A nanobody against a Cytophagales ferredoxin

The target was a ferredoxin from Cytophagales, possibly a single domain of the full protein. Its binding site combined one face of a helix, a short loop and the edge of the adjoining strand. The structures and changes in binding described here came from computation, so they are plausible estimates rather than measurements.

Target sequence: MTNVLVFRTDINTDERIHRAACRLCLLKGVCRWRIDLDDGAGMPTQCILRIETESLTETDVIRLLTAAGLQCEVINESLIN

Starting nanobody: QVQLVESGGGLVQPGGSLRLSCAASGFAVSSWGMTWVRQAPGKGPEWIADIHPTGTINRDDSTKGRFTISRDNAKNTLYLQMTSLKPEDTALYYCTAFLVTRGRYYEVQTYRGPGTQVTVSS

A model of the two together, with the target as the first chain:
Amino acid sequence: MTNVLVFRTDINTDERIHRAACRLCLLKGVCRWRIDLDDGAGMPTQCILRIETESLTETDVIRLLTAAGLQCEVINESLIN
Amino acid sequence: QVQLVESGGGLVQPGGSLRLSCAASGFAVSSWGMTWVRQAPGKGPEWIADIHPTGTINRDDSTKGRFTISRDNAKNTLYLQMTSLKPEDTALYYCTAFLVTRGRYYEVQTYRGPGTQVTVSS
């Protein structure tokens, strides 16, 4: 079953996108992910990272991105809805 | 259809050299981000180096003086030149590629080859 992990991040530039990609490729089971850039349409959250995975935990993602100097914070889906 | 096929691994003595190749098809190596990764038995995966569409290269400090990433756009191939090999370099080496698509948001698709085994032993 595919799970979706969602994070608030500071991944807001091409360089940071590529830096994140280079680290996420280390994780087995990551096949697609995306960054939503918040254009200020009433949601205060910027740079939402959404990862489709079958096996990864939120801790795995946080550890790798923060080690690369990127901010990464779990978003509770109940708070989003 | 995207494919990545690594080659050039094998058994080599300590102090030796190898050049790994990653032949790409379905995309131009100059247009995508690409990396070399290795994984030794019983260890987690280890990032070695990456090269970006802009030509920017980043390398892990622990192998920086011995391993060099490069690409040949005409042959559509990524390389890892390894020198002064040590037993601790024994691992499965694989390349990855990722495509960043920009529209209303950034979307990233990642691809990974099957790998080539490097064994450094006397």

Residues were numbered sequentially along each chain, without an antibody numbering scheme. At the start, the target helix, from Asp14 to Leu26, lay against the nanobody's framework and residues from all three binding loops. The third loop, CDR3, also ran beside the target strand, where binder Tyr106 and Val108 made backbone hydrogen bonds with target Ile35 and Trp33, respectively. Each mutant was made from the running best and compared with it.

The first mutant combined H52V, V108Y, Q109D and T110V, and computed binding went down. Binder His52 had touched target His18, while the other three residues had followed the strand and loop at target Trp33, Arg32 and Val30. No reliable pose emerged, so the loss could not be traced to any one contact.

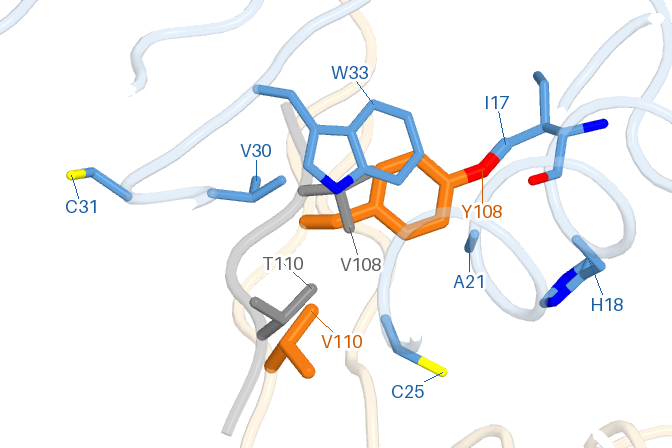
V108Y and T110V are shown near target Val30, Cys31 and Trp33, with old side chains gray, new ones orange and target residues blue. The close-ups each come from a single predicted structure, whose polar contacts are dashed; the description keeps to bonds found in a majority of the models.

With F98I, Y105I and V108I, computed binding stayed about level, and the swaps were not kept. Each isoleucine retained its predecessor's neighbors, although position 108 lost its backbone bond to target Trp33. Other strand and loop contacts also lapsed, perhaps offset by binder His52 reaching target Glu15 and Arg19.

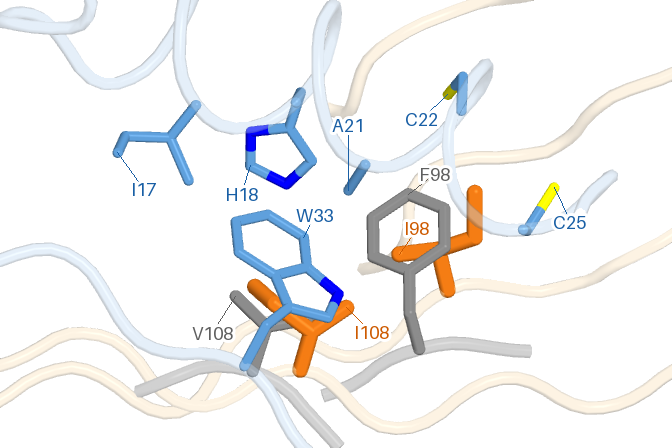
V108I and F98I are shown with target Ala21, Cys22 and Trp33.

Pairing F98D with Y106R left computed binding essentially unchanged, and the starting design remained the running best. Binder Asp98 touched target Ala21 but no longer Cys22. Binder Arg106 lost the tyrosine's hydrogen bond to target Asp14 yet kept the backbone bond to Ile35, an interaction that needs no particular side chain.

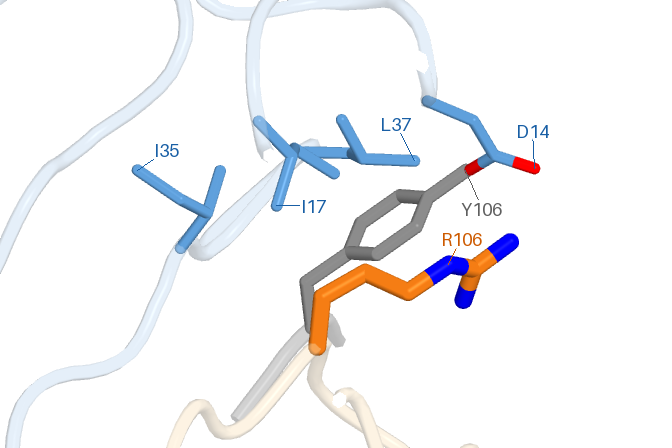
Y106R is shown beside target Asp14, Ile17 and Ile35.

T96Y, F98M and Y105F together made no appreciable difference to computed binding and were set aside. All three new side chains met the same target residues as before. Binder Arg102 gained a contact with target Leu37, while positions 107 to 109 loosened their hold on the strand.

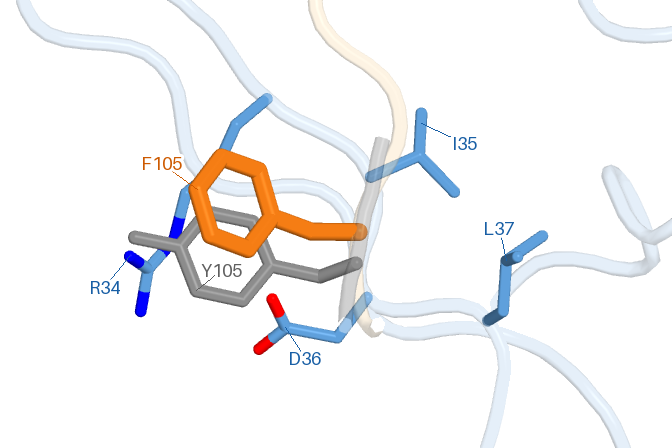
Y105F is shown against target Arg34 and Asp36.

Computed binding went down with V100N and Y105W. Binder Val100 had rested against target Ile17, and binder Tyr105 against target Arg34 and Asp36. A polar amide may have suited the isoleucine poorly, or the indole may have been too large, but there was no dependable pose to distinguish these possibilities.

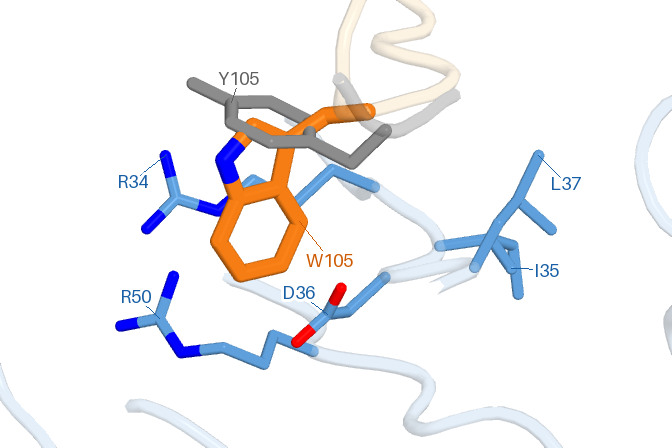
Y105W is shown near target Arg34, Asp36 and Arg50.

The next mutant carried V108Y and T110I, and its computed binding fell. It could not be placed on the target with confidence. Isoleucine lacks the hydroxyl with which binder Thr110 had bonded to the backbone of target Val30, and tyrosine added bulk beside target Trp33. Either could have contributed.

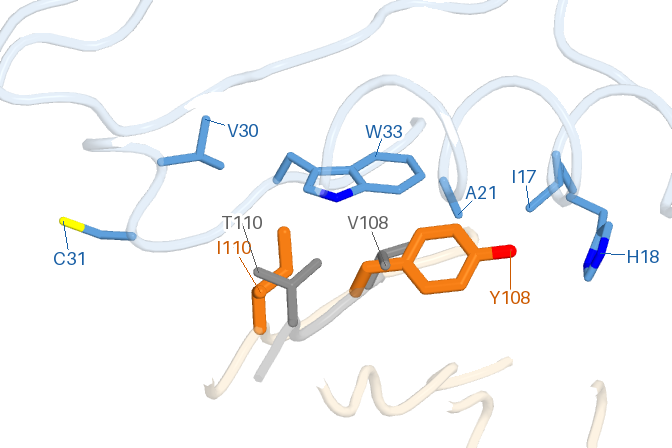
V108Y and T110I are shown with target Val30, Cys31 and Trp33.

When T96G was joined to Y105F, computed binding went up, and this mutant became the running best. Binder Gly96 only grazed target Cys25, while binder Phe105 kept the tyrosine's partners. Binder Thr110 now leaned on target Cys25 and Trp33, and binder Arg112 bonded to the backbone of target Leu26, although positions 47, 107 and 109 lost contacts. Removing a side chain may have let CDR3 settle differently, but neither swap was tested alone.

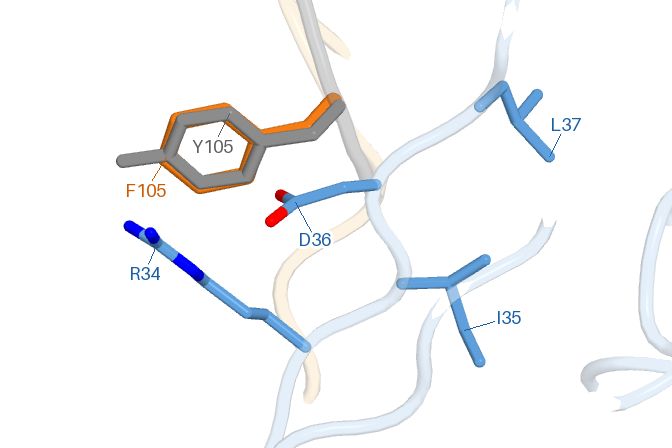
Y105F is shown beside target Arg34, Ile35 and Asp36.

On this new background, F98Q and T110L sent computed binding down. Binder Phe98 had covered target His18, Ala21 and Cys22, and binder Thr110 had hydrogen-bonded to the target loop at Val30 and Cys31. The swaps removed both a ring and a hydroxyl, and no trustworthy pose remained to show which mattered.

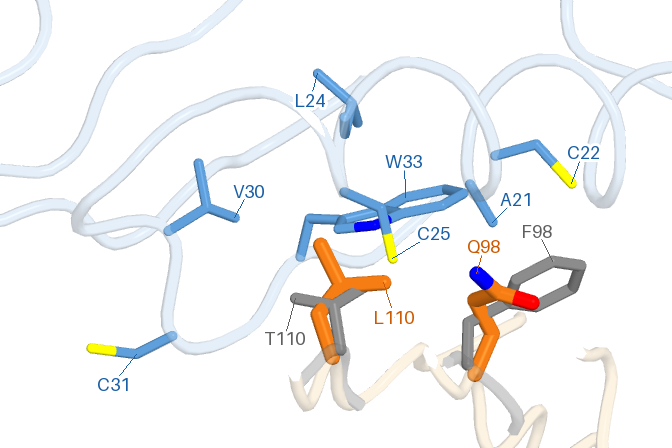
T110L and F98Q are shown near target Ala21, Cys25 and Val30.

Computed binding dropped with F98D and F105Y. The pose shifted, binder Asp98 kept only target Ala21, and binder Tyr105 reached target Arg34 but not Asp36. The backbone bond from binder Val108 to target Trp33 also disappeared. Aspartate had been tolerated at position 98 earlier, so any cost apparently depended on the surrounding sequence.

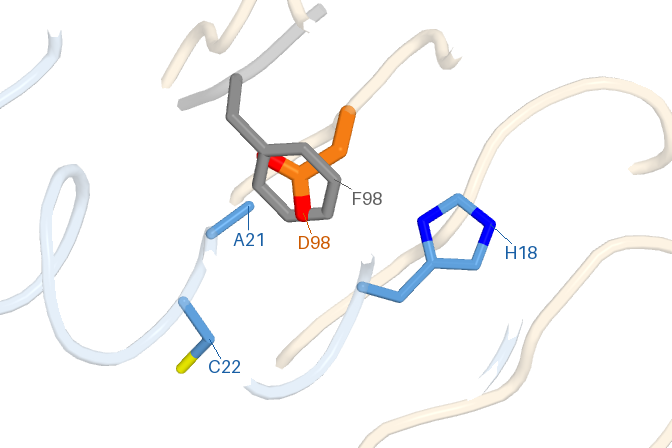
F98D is shown facing target His18, Ala21 and Cys22.

A mutant bearing D50L, G96A, T110Y and Y111K lowered computed binding. In an altered pose, binder Leu50 spread over target His18, Arg19 and Cys22, binder Ala96 met target Leu26, and binder Lys111 found no stable partner. Binder Tyr110 lay on the helix, without the threonine's bonds to the loop, and binder Val108 and Arg112 lost hydrogen bonds too. The new helix contacts seemingly did not compensate.

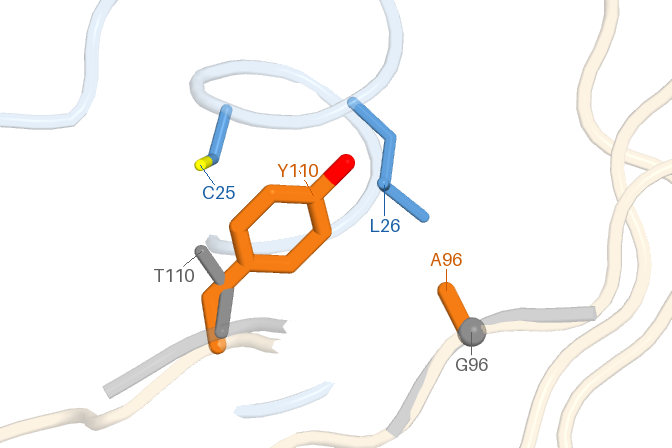
T110Y and G96A are shown at target Cys25 and Leu26, with the old binder laid onto the new pose.

With D50S, A97S, F98G and R102Y, computed binding went down. The serines changed little at the interface, but binder Gly98 gave up nearly all of the ring's contact with the helix. At position 102, a salt bridge to target Asp14 became a hydrogen bond. Either loss might have outweighed the contacts gained elsewhere.

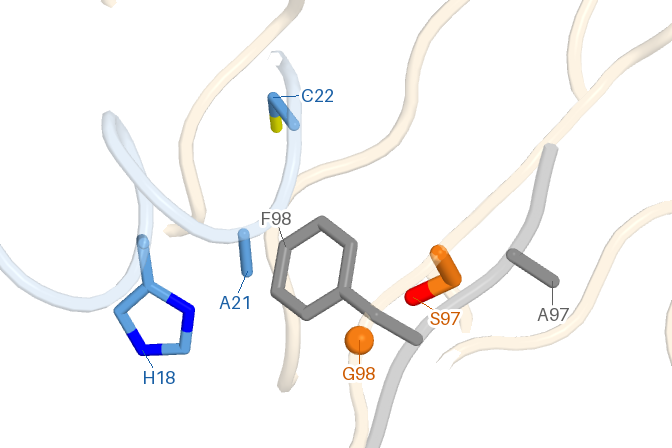
F98G and A97S are shown beside target His18, Ala21 and Cys22.

The swaps F98Y, T101R and F105Y raised computed binding, and all were carried into the running best. Binder Tyr98 kept the phenylalanine's helix contacts, reached target Cys25 and formed a hydrogen bond with target His18. Binder Arg101 had no lasting target contact, and binder Tyr105 touched only target Arg34. The added hydroxyl at 98, a natural partner for an imidazole, was the likeliest cause, though it was not isolated.

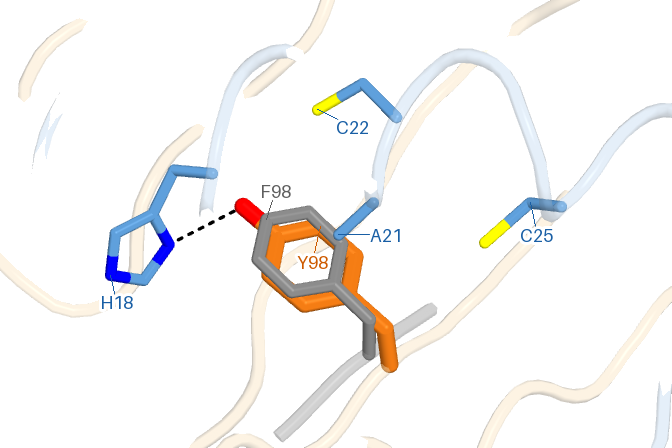
F98Y is shown with target His18, Ala21, Cys22 and Cys25.

Next came A28S, S31K, P53I and G96T, with which computed binding went up, giving a new running best. None of the first three new residues steadily touched the target. The restored binder Thr96 pressed against target Cys25 as binder Thr110 withdrew from it. Binder Trp47 regained target Leu26, and binder Gln109 bonded to the backbone of target Cys31. Since both removing and restoring Thr96 had accompanied gains, its own contribution remained unclear.

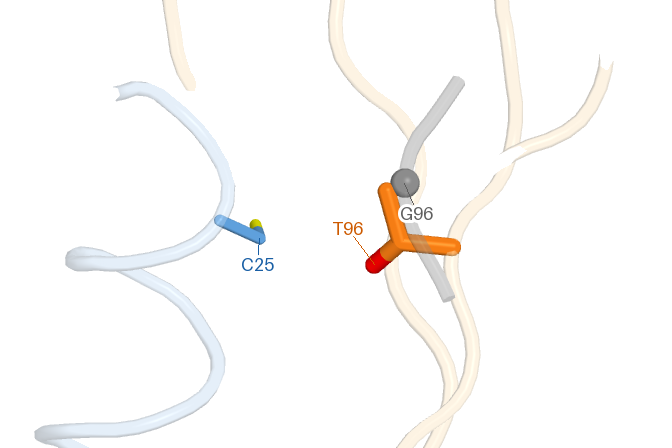
G96T is shown next to target Cys25.

Y98L with V108W drove computed binding sharply down, and no credible pose was found. Leucine could not reproduce the hydrogen bond from binder Tyr98 to target His18. Tryptophan may also have crowded the place where binder Val108 had paired with target Trp33.

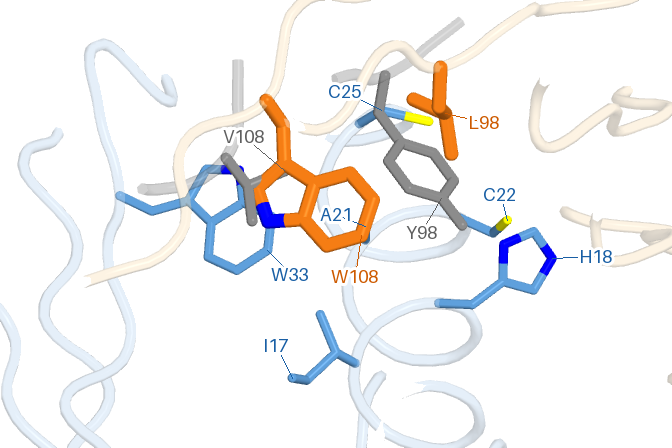
V108W and Y98L are shown near target His18, Ala21 and Trp33.

For H52Y, Y105N, V108Y and Q109M, computed binding went down. Binder Tyr52 still met target His18, and binder Tyr108 kept the backbone bond to target Trp33 while reaching Ile17, so a ring could fit there. However, binder Asn105 let go of target Arg34 and Asp36, and binder Met109 lost the glutamine's hydrogen bonds to target Cys31 and Arg32. Those losses offered the likelier explanation.

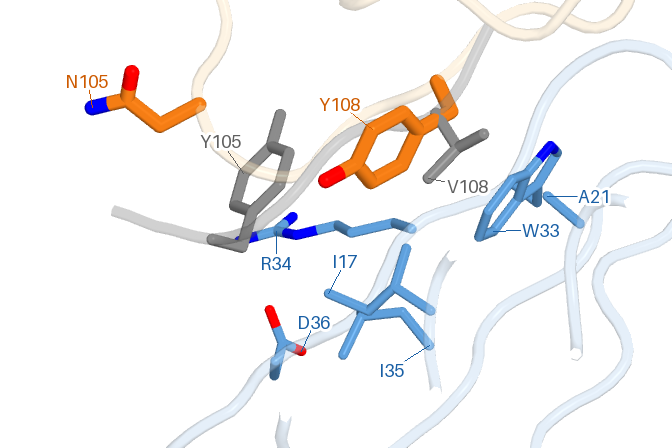
V108Y and Y105N are shown along target Trp33, Arg34 and Asp36.

Combining S28P, Y98D and Y106R brought a steep fall in computed binding. Binder Pro28 stayed off the target, and binder Asp98 lost target His18, retaining only Ala21. Binder Thr35 also left the helix. Binder Arg106 gained a salt bridge with target Asp14, but this charge pair was evidently not enough to make up the difference.

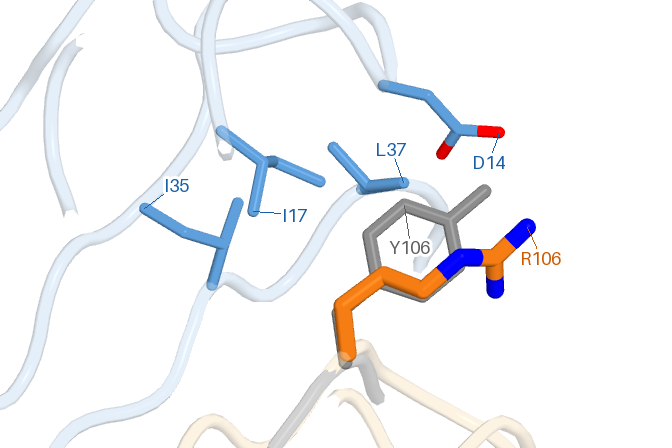
Y106R is shown with target Asp14, Ile17 and Leu37.

With T35A and T96W, computed binding went far down. Binder Thr35 had contacted target Cys22 and Cys25, whereas alanine scarcely reached Cys22. Binder Trp96 kept target Cys25 and added Ala21. A large tyrosine at 96 had been tolerated earlier, which cast suspicion on the loss of Thr35, although tryptophan might have fitted poorly in this background.

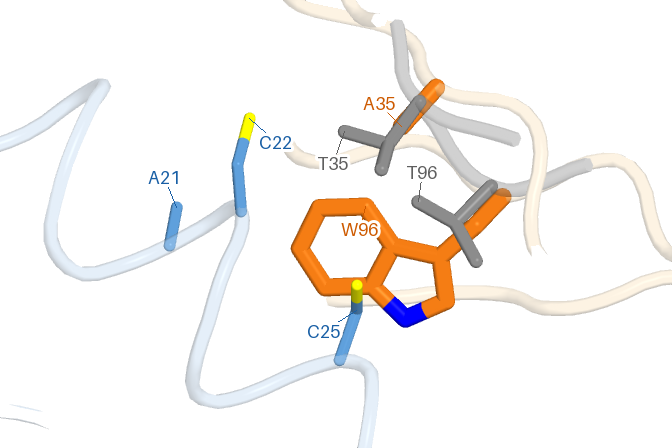
T96W and T35A are shown against target Ala21, Cys22 and Cys25.

The pair T96I and Y98T lowered computed binding greatly. Binder Ile96 still touched target Cys25, but the short Thr98 lost target His18 and hardly reached Ala21. Hydrogen bonds from binder Val108 and Gln109 to the target backbone vanished as well. As with the other replacements of Tyr98, the result suggested that its reach to His18 mattered.

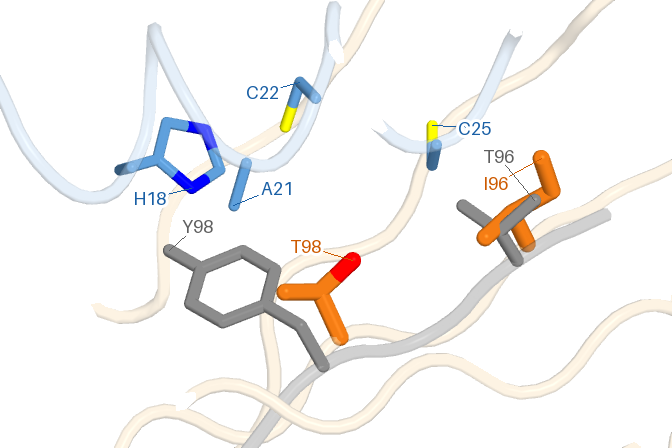
Y98T and T96I are shown beside target His18, Ala21 and Cys25.

The best design overall was the one produced by A28S, S31K, P53I and G96T. Because positions 96 and 105 had returned to their original residues, it differed from the start by A28S, S31K, P53I, F98Y and T101R. Its computed binding was far above that of the start, and its interface was predicted with moderate confidence.

Final nanobody: QVQLVESGGGLVQPGGSLRLSCAASGFSVSKWGMTWVRQAPGKGPEWIADIHITGTINRDDSTKGRFTISRDNAKNTLYLQMTSLKPEDTALYYCTAYLVRRGRYYEVQTYRGPGTQVTVSS

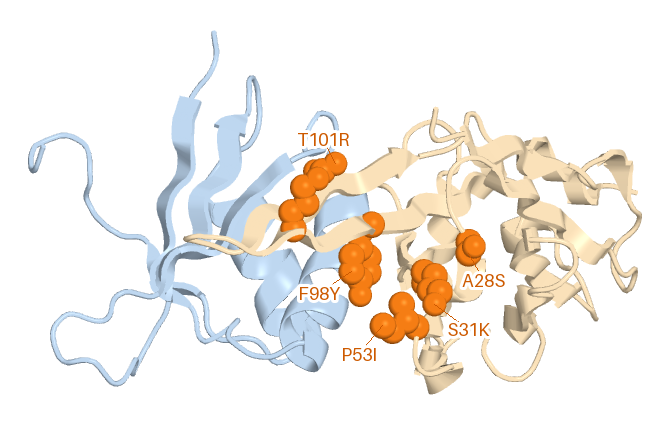
The final complex is shown with the target pale blue, the binder pale orange and the side chains that differ from the start as orange spheres.

The predictions favored a binder that held the target's helix and strand edge together. On the helix, the clearest preference was for tyrosine at binder position 98, with a ring to cover target His18 and Ala21 and a hydroxyl to bond with the histidine. Compact threonines at binder positions 35 and 96 met the helix cysteines, the nonpolar framework residues Val37, Pro45 and Trp47 surrounded target Leu26, and binder Asp50 paired with target His18 and Arg23.

Along the strand and loop, the predictions favored tyrosine or phenylalanine at binder position 105 and backbone pairing through 106, 108 and 110, with binder Glu107 and Gln109 supplying polar partners for target Arg32. They generally disfavored mutants that replaced Tyr98 or Thr110, shortened Thr35, or put a large aromatic residue at 108. Because swaps always came in groups, these preferences were inferences, firmest where several different replacements accompanied the same fall in computed binding.